# Tuning a minibinder against AMSH-like ubiquitin thioesterase 2

The target is AMSH-like ubiquitin thioesterase 2 from Arabidopsis thaliana.

Target sequence: MVTLSSPSPSLSCVENVTCKSSHVSRVLISGTDNINHGESSEAKILRDVHISERLLEDFTELARENTEKDLETCGTLAAFLERGIFYVTTLIIPKQESTSNSCQAMNEVEVFSIQNERELYPVGWIHTHPSQGCFMSSVDLHTHYSYQVMVPEAFAIVVAPTDSSKSYGIFKLTDPGGMEVLRGCSETGFHPHKEPEDGNPVYEHCSNVYKNSNLRFEIFDLR

Starting minibinder sequence: MDLEMVVTEIDDGEYEVVVRRRDGSEKRERGRYDKNDPSAFYLAFQELVMAVRRQTGLRVAEVIEEEGGRFRFYFERR

Predicted starting complex, target first:
């Protein structure tokens, strides 16, 4: 029996939320400088995200050779948005360089082109910890920050087959706490992060990601 | 072509973006990305493209990788 992380069963109300953008994006469109990046004092409601119930199993099999060599594997998750729900329909495994605790994609323009041709949102990423536990490293958190500024619903899946307590987790940075910590962090490599001022953790399990047994997805293995 | 966006890496961790519209108007700005996250520059492209799509409704018709860390995006009506 595959033991899956028990995500919160709670229903989430879904509405379009504004993404925080870098300063650059707020000035790109003349005549419409009403850029949707301002700080909102209200709590954001994240839209639901549906993933295939086969996603983890299929990714794990694609990653098997690397995992046996104690090498990470990573992939990008892309979704279309329909009636307020993200449907993850695309897994892209880029050409990549891996170590036992890192994974770097090498063909980002090709990944972008696949997503763009299909008008998909880059809603997340997935990677393995071949021998490490189920957690987000400091480097992982920096990578995830870039996704989460684009799409507030962005999530990271960590697959940790040797973790005795949990073989996978689905994570996001806490907002605003974790997002503020990462936005203010200029340190490089593996390093500790400050605790958020509000006392919350830097990252947490997602509560808006659901498995959908009727959802199919495509795999682009570009290795 | 309704809009052209050119993104150029200036230094490790810094980029410049120039947006030109059909009427000849031009906007330019600089941004930063985490130079120690190899994916960060690519993700900055996606952030910029998403902002243009959200604000204008245009789609990317073409992306061209040029020498010198430069990427050119052409946007058009659907």
């Amino acid at each position: 029996m595959v033991t899956l992380s028990s995500p919160s069963p709670s229903l989430s109300c879904v509405e379009n939320v504004t993404c925080k953008s870098s300063h650059v994006s707020r000035v790109l469109i003349s005549g419409t400088d009403n850029i949707n990046h301002g700080e909102s004092s209200e709590a954001k409601i994240l839209r639901d995200v549906h993933i295939s119930e086969r996603l983890l199993e299929d990714f794990t099999e694609l990653a098997r050779e690397n995992t046996e060599k104690d090498l990470e594997t990573c992939g990008t998750l892309a979704a279309f948005l329909e009636r307020g729900i993200f449907y993850v329909t695309t897994l892209i495994i880029p050409k990549q360089e891996s170590t036992s605790n890192s994974c770097q994609a090498m063909n980002e323009v090709e990944v972008f082109s696949i997503q763009n041709e299909r008008e998909l949102y880059p809603v997340g990423w997935i990677h393995t910890h071949p021998s490490q536990g189920c957690f987000m490293s400091s480097v992982d958190l920096h990578t995830h920050y870039s996704y989460q500024v684009m799409v507030p619903e962005a999530f990271a899946i960590v697959v940790a087959p040797t973790d005795s307590s949990k073989s996978y987790g689905i994570f996001k940075l806490t907002d605003p706490g974790g997002m503020e910590v990462l936005r203010g962090c200029s340190e490089t490599g593996f390093h500790p992060h400050k605790e958020p001022e509000d006392g919350n953790p830097v990252y947490e399990h997602c509560s808006n990601v659901y498995k959908n047994s009727n959802l199919r997805f495509e795999i682009f293995d570009l290795r | 072509m309704d809009l052209e966006m050119v993104v150029t890496e200036i230094d490790d961790g810094e980029y410049e973006v120039v947006v030109r519209r059909r009427d000849g108007s031009e906007k330019r700005e600089r941004g930063r990305y985490d130079k120690n996250d190899p994916s960060a520059f690519y993700l900055a492209f996606q952030e910029l493209v998403m902002a243009v799509r959200r604000q204008t409704g245009l789609r990317v018709a073409e992306v061209i990788e040029e020498e010198g860390g430069r990427f050119r995006f052409y946007f058009e009506r659907r």

All structures and binding effects here are computed predictions that only experiments could confirm.

## Round 1: What does V19M do on the binder's second strand?

Result: The mutation is predicted to be neutral. Binder V19 rests against target L28, whereas methionine finds no steady partner and the binder shifts, suggesting that this contact is dispensable. The starting design remains the parent sequence, the best so far on which each round builds.

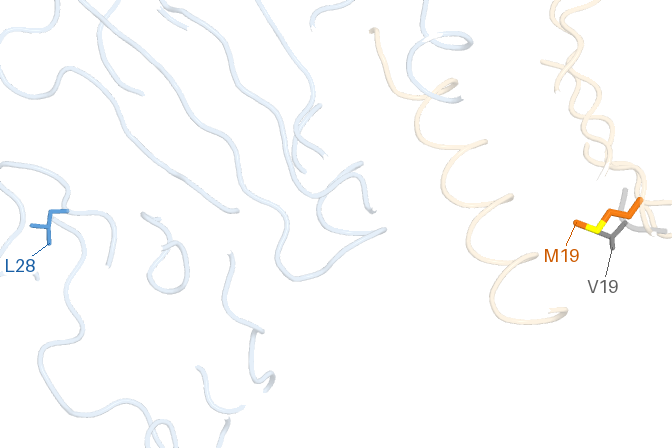
V19M near target L28, with the old side chain gray, the new one orange and target residues blue. The close-ups each come from a single predicted structure, whose polar contacts are dashed; only those that persist from model to model count as bonds in the text.

## Round 2: How does Q46M/E47Q fare in the binder's helix?

Result: The pair ranks slightly higher and becomes the parent sequence. M46 keeps glutamine's contacts with target F112, P122 and M150 but gives up its hydrogen bond to Q115. Binder Q47 retains target M150, adding V149 and a hydrogen bond to the S146 backbone. Less polarity and charge may suit this greasy patch, but the binder also moves, and neither mutation can be credited alone.

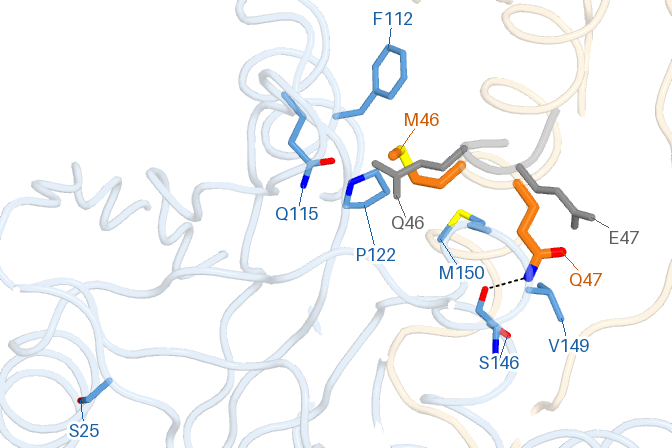
Q46M/E47Q with target residues including F112, Q115, P122, S146, V149 and M150.

## Round 3: What comes of V63L on the fourth strand?

Result: The modelled interaction stays about as strong, and valine is kept. The longer leucine reaches target V109 as well as F112. Contacts come and go elsewhere, and losses such as the salt bridge from binder R78 to target E119 may offset any gain.

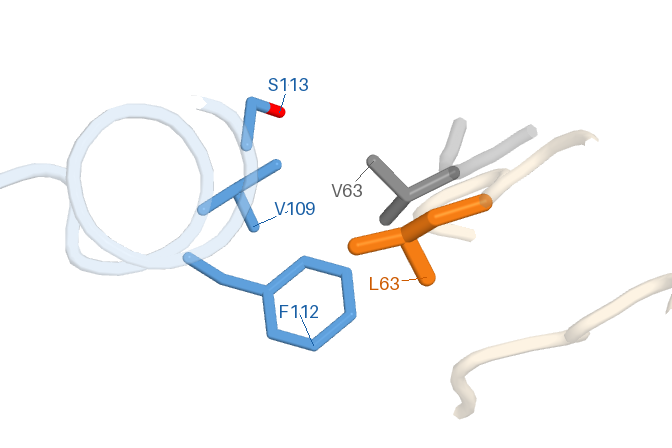
V63L beside target V109, F112 and S113.

## Round 4: How does the fifth strand respond to F73L?

Result: The mutation is predicted to be deleterious, though with some doubt, and is dropped. Binder F73 leans on target F112, which leucine only grazes. Binder Y42 and M50 also lose target V111 and P122, respectively, so the smaller side chain may unsettle nearby packing.

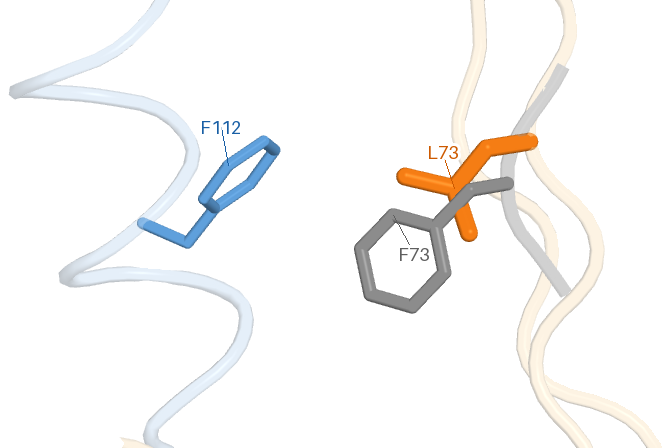
F73L beside target F112.

## Round 5: What happens with L43S/V60T?

Result: This pair ranks lower and is discarded. In the parent sequence, helix residue L43 contacts target S146 and Y147, while V60 on the binder's fourth strand meets target F112 and N116. Both mutations put hydroxyl groups where hydrocarbon did the packing, a plausible cost. However, the mutant's placement is too uncertain to read new contacts, and the two effects cannot be separated.

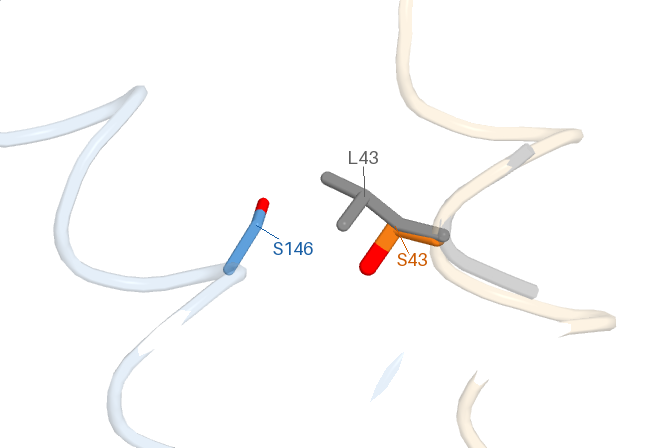
L43S near target S146, with the old binder laid onto the new pose.

## Round 6: What does D37L do in the loop before the helix?

Result: The modelled interaction gets much stronger, and L37 joins the parent sequence. Aspartate touches and hydrogen-bonds to target T143, while leucine lies against V139 and H142 instead. Binder F45 also gains target V109. The benefit may come from reaching this neighboring helical surface without the cost of pulling a charge out of water.

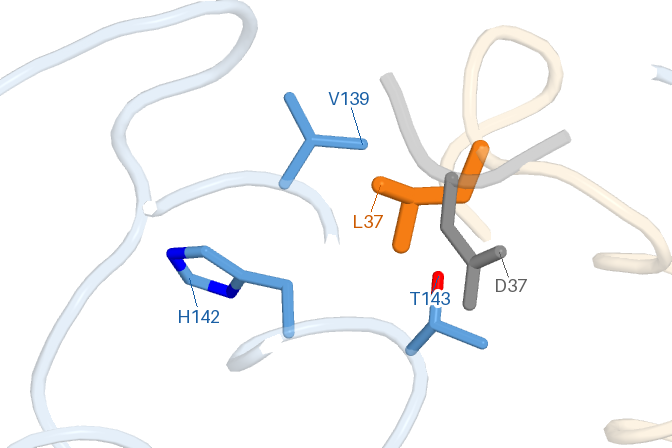
D37L with target V139, H142 and T143.

## Round 7: How does L37N compare at the same position?

Result: Asparagine is expected to reduce affinity sharply, so leucine stays. N37 leaves target V139 and H142 and hydrogen-bonds to T143, much as aspartate does. Since asparagine is uncharged, removing the charge seems insufficient to explain leucine's advantage. Where the side chain lands probably matters more.

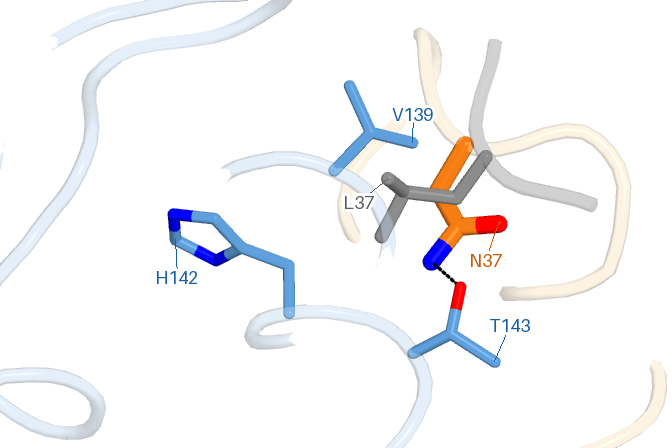
L37N with target V139, H142 and T143.

## Round 8: What is the effect of V60Q on the fourth strand?

Result: It is predicted to diminish binding greatly and is rejected. Glutamine preserves valine's packing and backbone hydrogen bond with target N116 but loses F112, as does binder V49. A compact, branched hydrocarbon appears to fit beside that aromatic ring better than a long polar side chain.

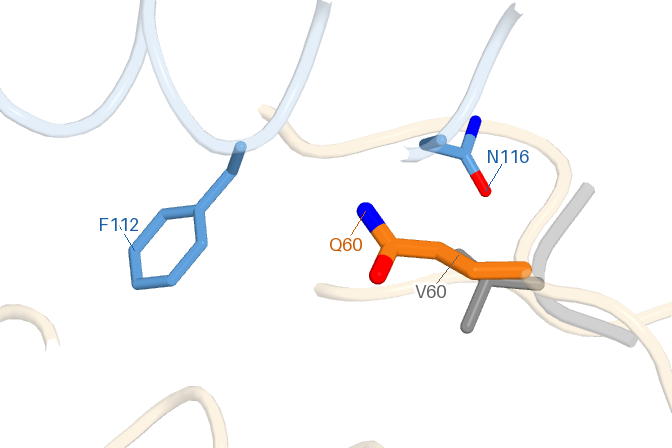
V60Q beside target F112 and N116.

## Round 9: What does Q47Y do in the helix?

Result: The modelled interaction gets weaker, and Q47 remains. Tyrosine keeps target V149 and M150 and also engages the target's N-terminal stretch, touching V2, P7 and S8 and hydrogen-bonding to the backbone there. Meanwhile, binder F45 and V63 both lose target V109. The added contacts may be a poor trade for that packing.

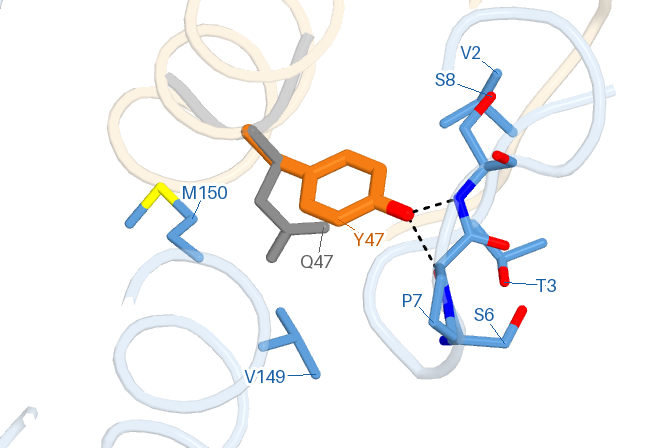
Q47Y with target residues including V2, P7, S8, V149 and M150, the old binder overlaid on the new pose.

## Round 10: Where does L37D/Q47E rank?

Result: It ranks far lower, leaving the parent sequence unchanged. In the loop, D37 swaps target V139 and H142 for T143 and a hydrogen bond to S146. In the helix, E47 keeps target M150 but trades V149 for S22. The binder shifts, and its Y42 loses target V111 and F112. Round 6 suggests that aspartate accounts for much of the damage, while glutamate's share is unknown.

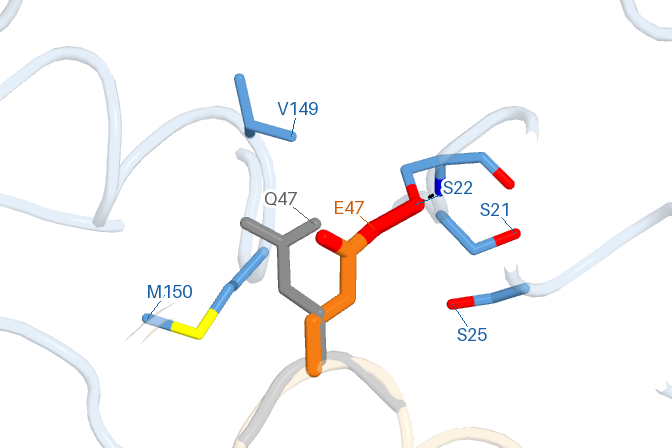
Q47E near target S21, S22, S25, V149 and M150, with the old binder superimposed on the new pose.

## Round 11: What follows from M46Q in the helix?

Result: This reversion is predicted to be neutral, and methionine is retained. Glutamine holds on to target M150 but lets go of F112 and P122. The contacts do not explain why this costs so little, but methinine's extra packing appears optional in this background.

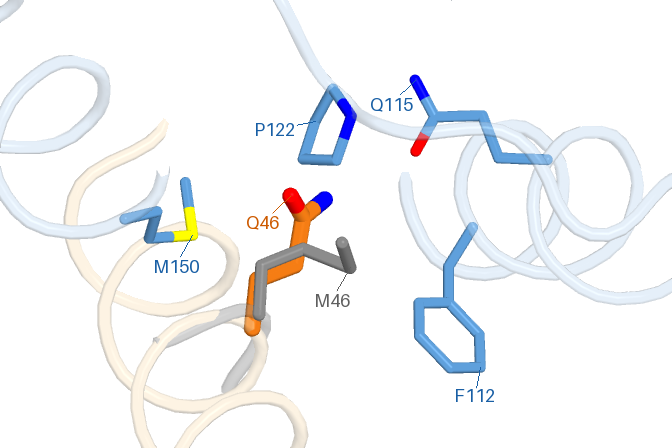
M46Q with target F112, Q115, P122 and M150.

## Round 12: How does V60R fare on the fourth strand?

Result: Arginine is expected to reduce affinity and is not kept. It reaches target E119 but abandons F112 and N116, including the backbone hydrogen bond. As with V60Q, binder V49 also loses target F112. An acidic neighbor apparently cannot make up for valine's close fit.

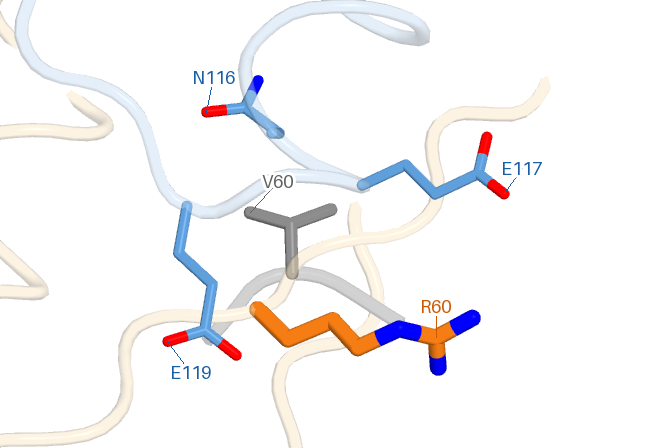
V60R near target N116, E117 and E119, with the old binder laid onto the new pose.

## Round 13: What happens with F73D on the fifth strand?

Result: The design ranks about level with the parent sequence, which keeps F73. Aspartate has little of phenylalanine's contact with target F112, but the binder repositions and its Y15 picks up target V2 and L4. Those contacts may compensate. Given the probable loss with F73L, the ring seems useful in one pose rather than essential.

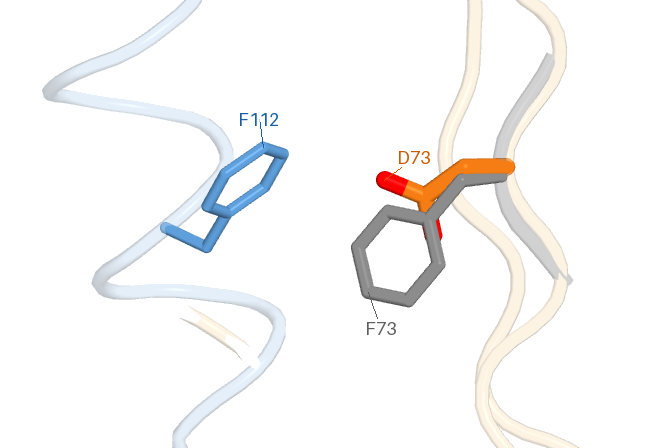
F73D near target F112, with the old binder overlaid on the new pose.

## Round 14: What does R54I do late in the helix?

Result: Predicted binding is little changed, and arginine stays. R54 only brushes target M150, whereas isoleucine meets target S8 in a shifted pose. Further contacts with the target's N-terminal region may balance losses such as binder M50 leaving target P122.

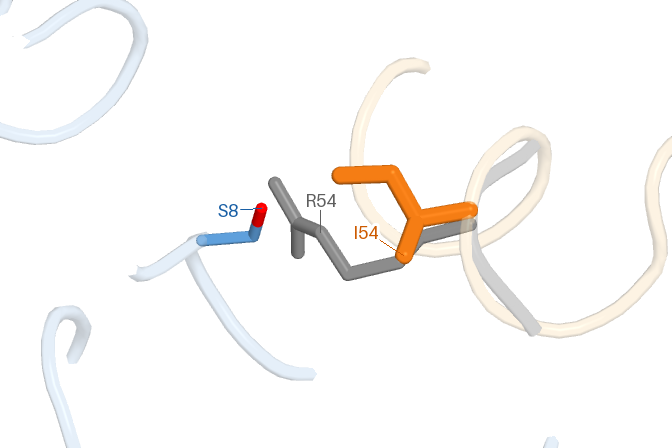
R54I near target S8, with the old binder superimposed on the new pose.

## Round 15: How does the loop respond to L37Q?

Result: The mutation is predicted to be neutral, so L37 is carried forward. Glutamine loses target V139 but still lies against H142 and hydrogen-bonds to its backbone. Leucine and glutamine both reach H142, while aspartate and asparagine settle on T143, suggesting that this contact matters more than hydrophobicity itself. New contacts from binder Y15 and V17 to target L4 may also help.

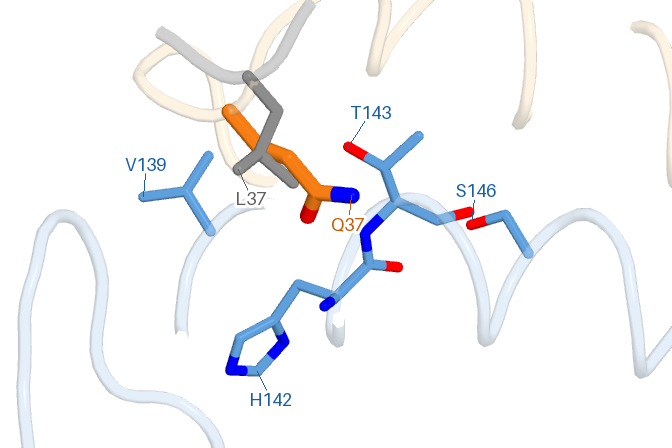
L37Q with target V139, H142, T143 and S146.

## Round 16: What is the effect of Y42F in the helix?

Result: It is predicted to boost binding slightly and enters the parent sequence. The ring still nestles against target E108, V111 and F112, but the hydrogen bond to Q115 disappears. That bond may not repay the cost of removing tyrosine's hydroxyl from water.

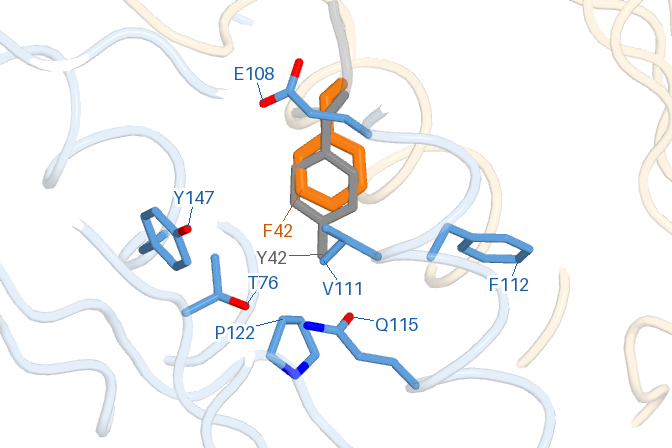
Y42F among target residues including E108, V111, F112 and Q115.

## Round 17: What comes of F45A, one helical turn along?

Result: The modelled interaction gets weaker, and F45 stays. Phenylalanine contacts target F112, while alanine has no lasting partner. The binder shifts, its L37 losing target V139 and its F42 losing target V111, so the large ring may help seat the helix and loop together.

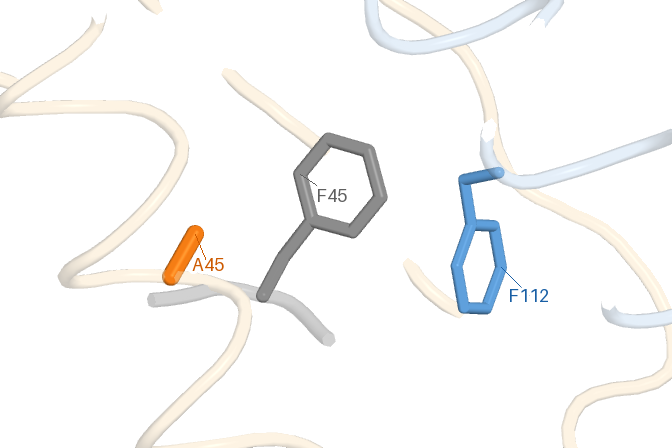
F45A near target F112.

## Round 18: How does M50L fare in the helix?

Result: Leucine ranks lower and is set aside. Both side chains touch target P122 and M150, so their partners do not explain the difference. Elsewhere, binder R54 loses a hydrogen bond to the target's M150 backbone, and binder V63 loses target V109. Branched leucine may fit less comfortably than flexible methionine.

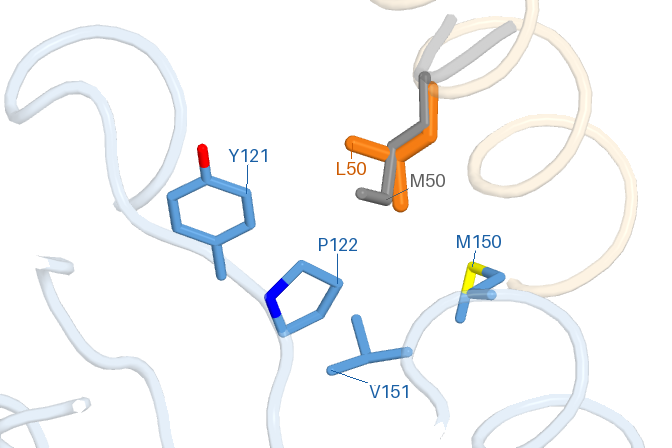
M50L with target Y121, P122, M150 and V151.

## Round 19: What does R32E/M50L do?

Result: The pair is predicted to be strongly deleterious and is rejected. L50 again keeps target P122 and M150, while position 32 on the binder's third strand has no steady target contact before or after. Binder F45 loses target F112, and binder Q47 loses target V149. The drop exceeds that of M50L alone, pointing to an indirect cost of R32E in this background, perhaps through charge reversal.

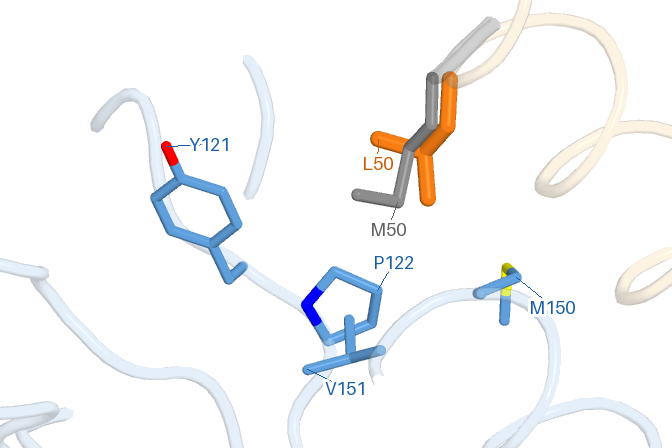
M50L in the double mutant, with target Y121, P122, M150 and V151.

## What this target wants from a binder

The best design carries D37L/Y42F/Q46M/E47Q. It ranks far higher than the start, and its interface is predicted with confidence.

Final sequence: MDLEMVVTEIDDGEYEVVVRRRDGSEKRERGRYDKNLPSAFFLAFMQLVMAVRRQTGLRVAEVIEEEGGRFRFYFERR

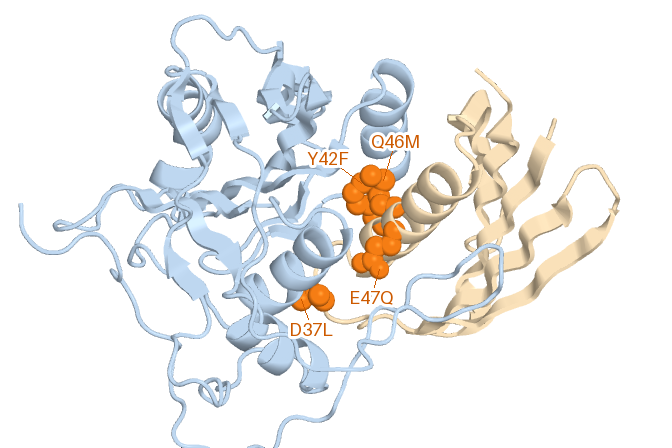
The final complex, with the target pale blue, the binder pale orange and side chains that differ from the start as orange spheres.

The predictions favor a nonpolar cluster around target F112, formed by binder F42, F45, M46, V49, V60, V63 and F73. They prefer a large ring at 45, compact valine at 60 with its backbone bond to target N116, and, slightly, phenylalanine over tyrosine at 42. Positions 46 and 63 allow some variation, while the evidence at 73 is mixed.

Around target M150, the models favor flexible methionine at binder position 50 and glutamine over tyrosine at 47. Binder L43 covers target S146 and Y147, though it is never tested alone. The largest predicted gain comes at binder position 37, where leucine reaches target H142 and glutamine does about as well.

The predictions argue against aspartate or asparagine at 37, long polar side chains at 60, alanine at 45 and leucine at 50, especially with R32E. Extra hydrogen bonds and contacts with the target's N-terminal region bring no reliable predicted gain when the central packing loosens.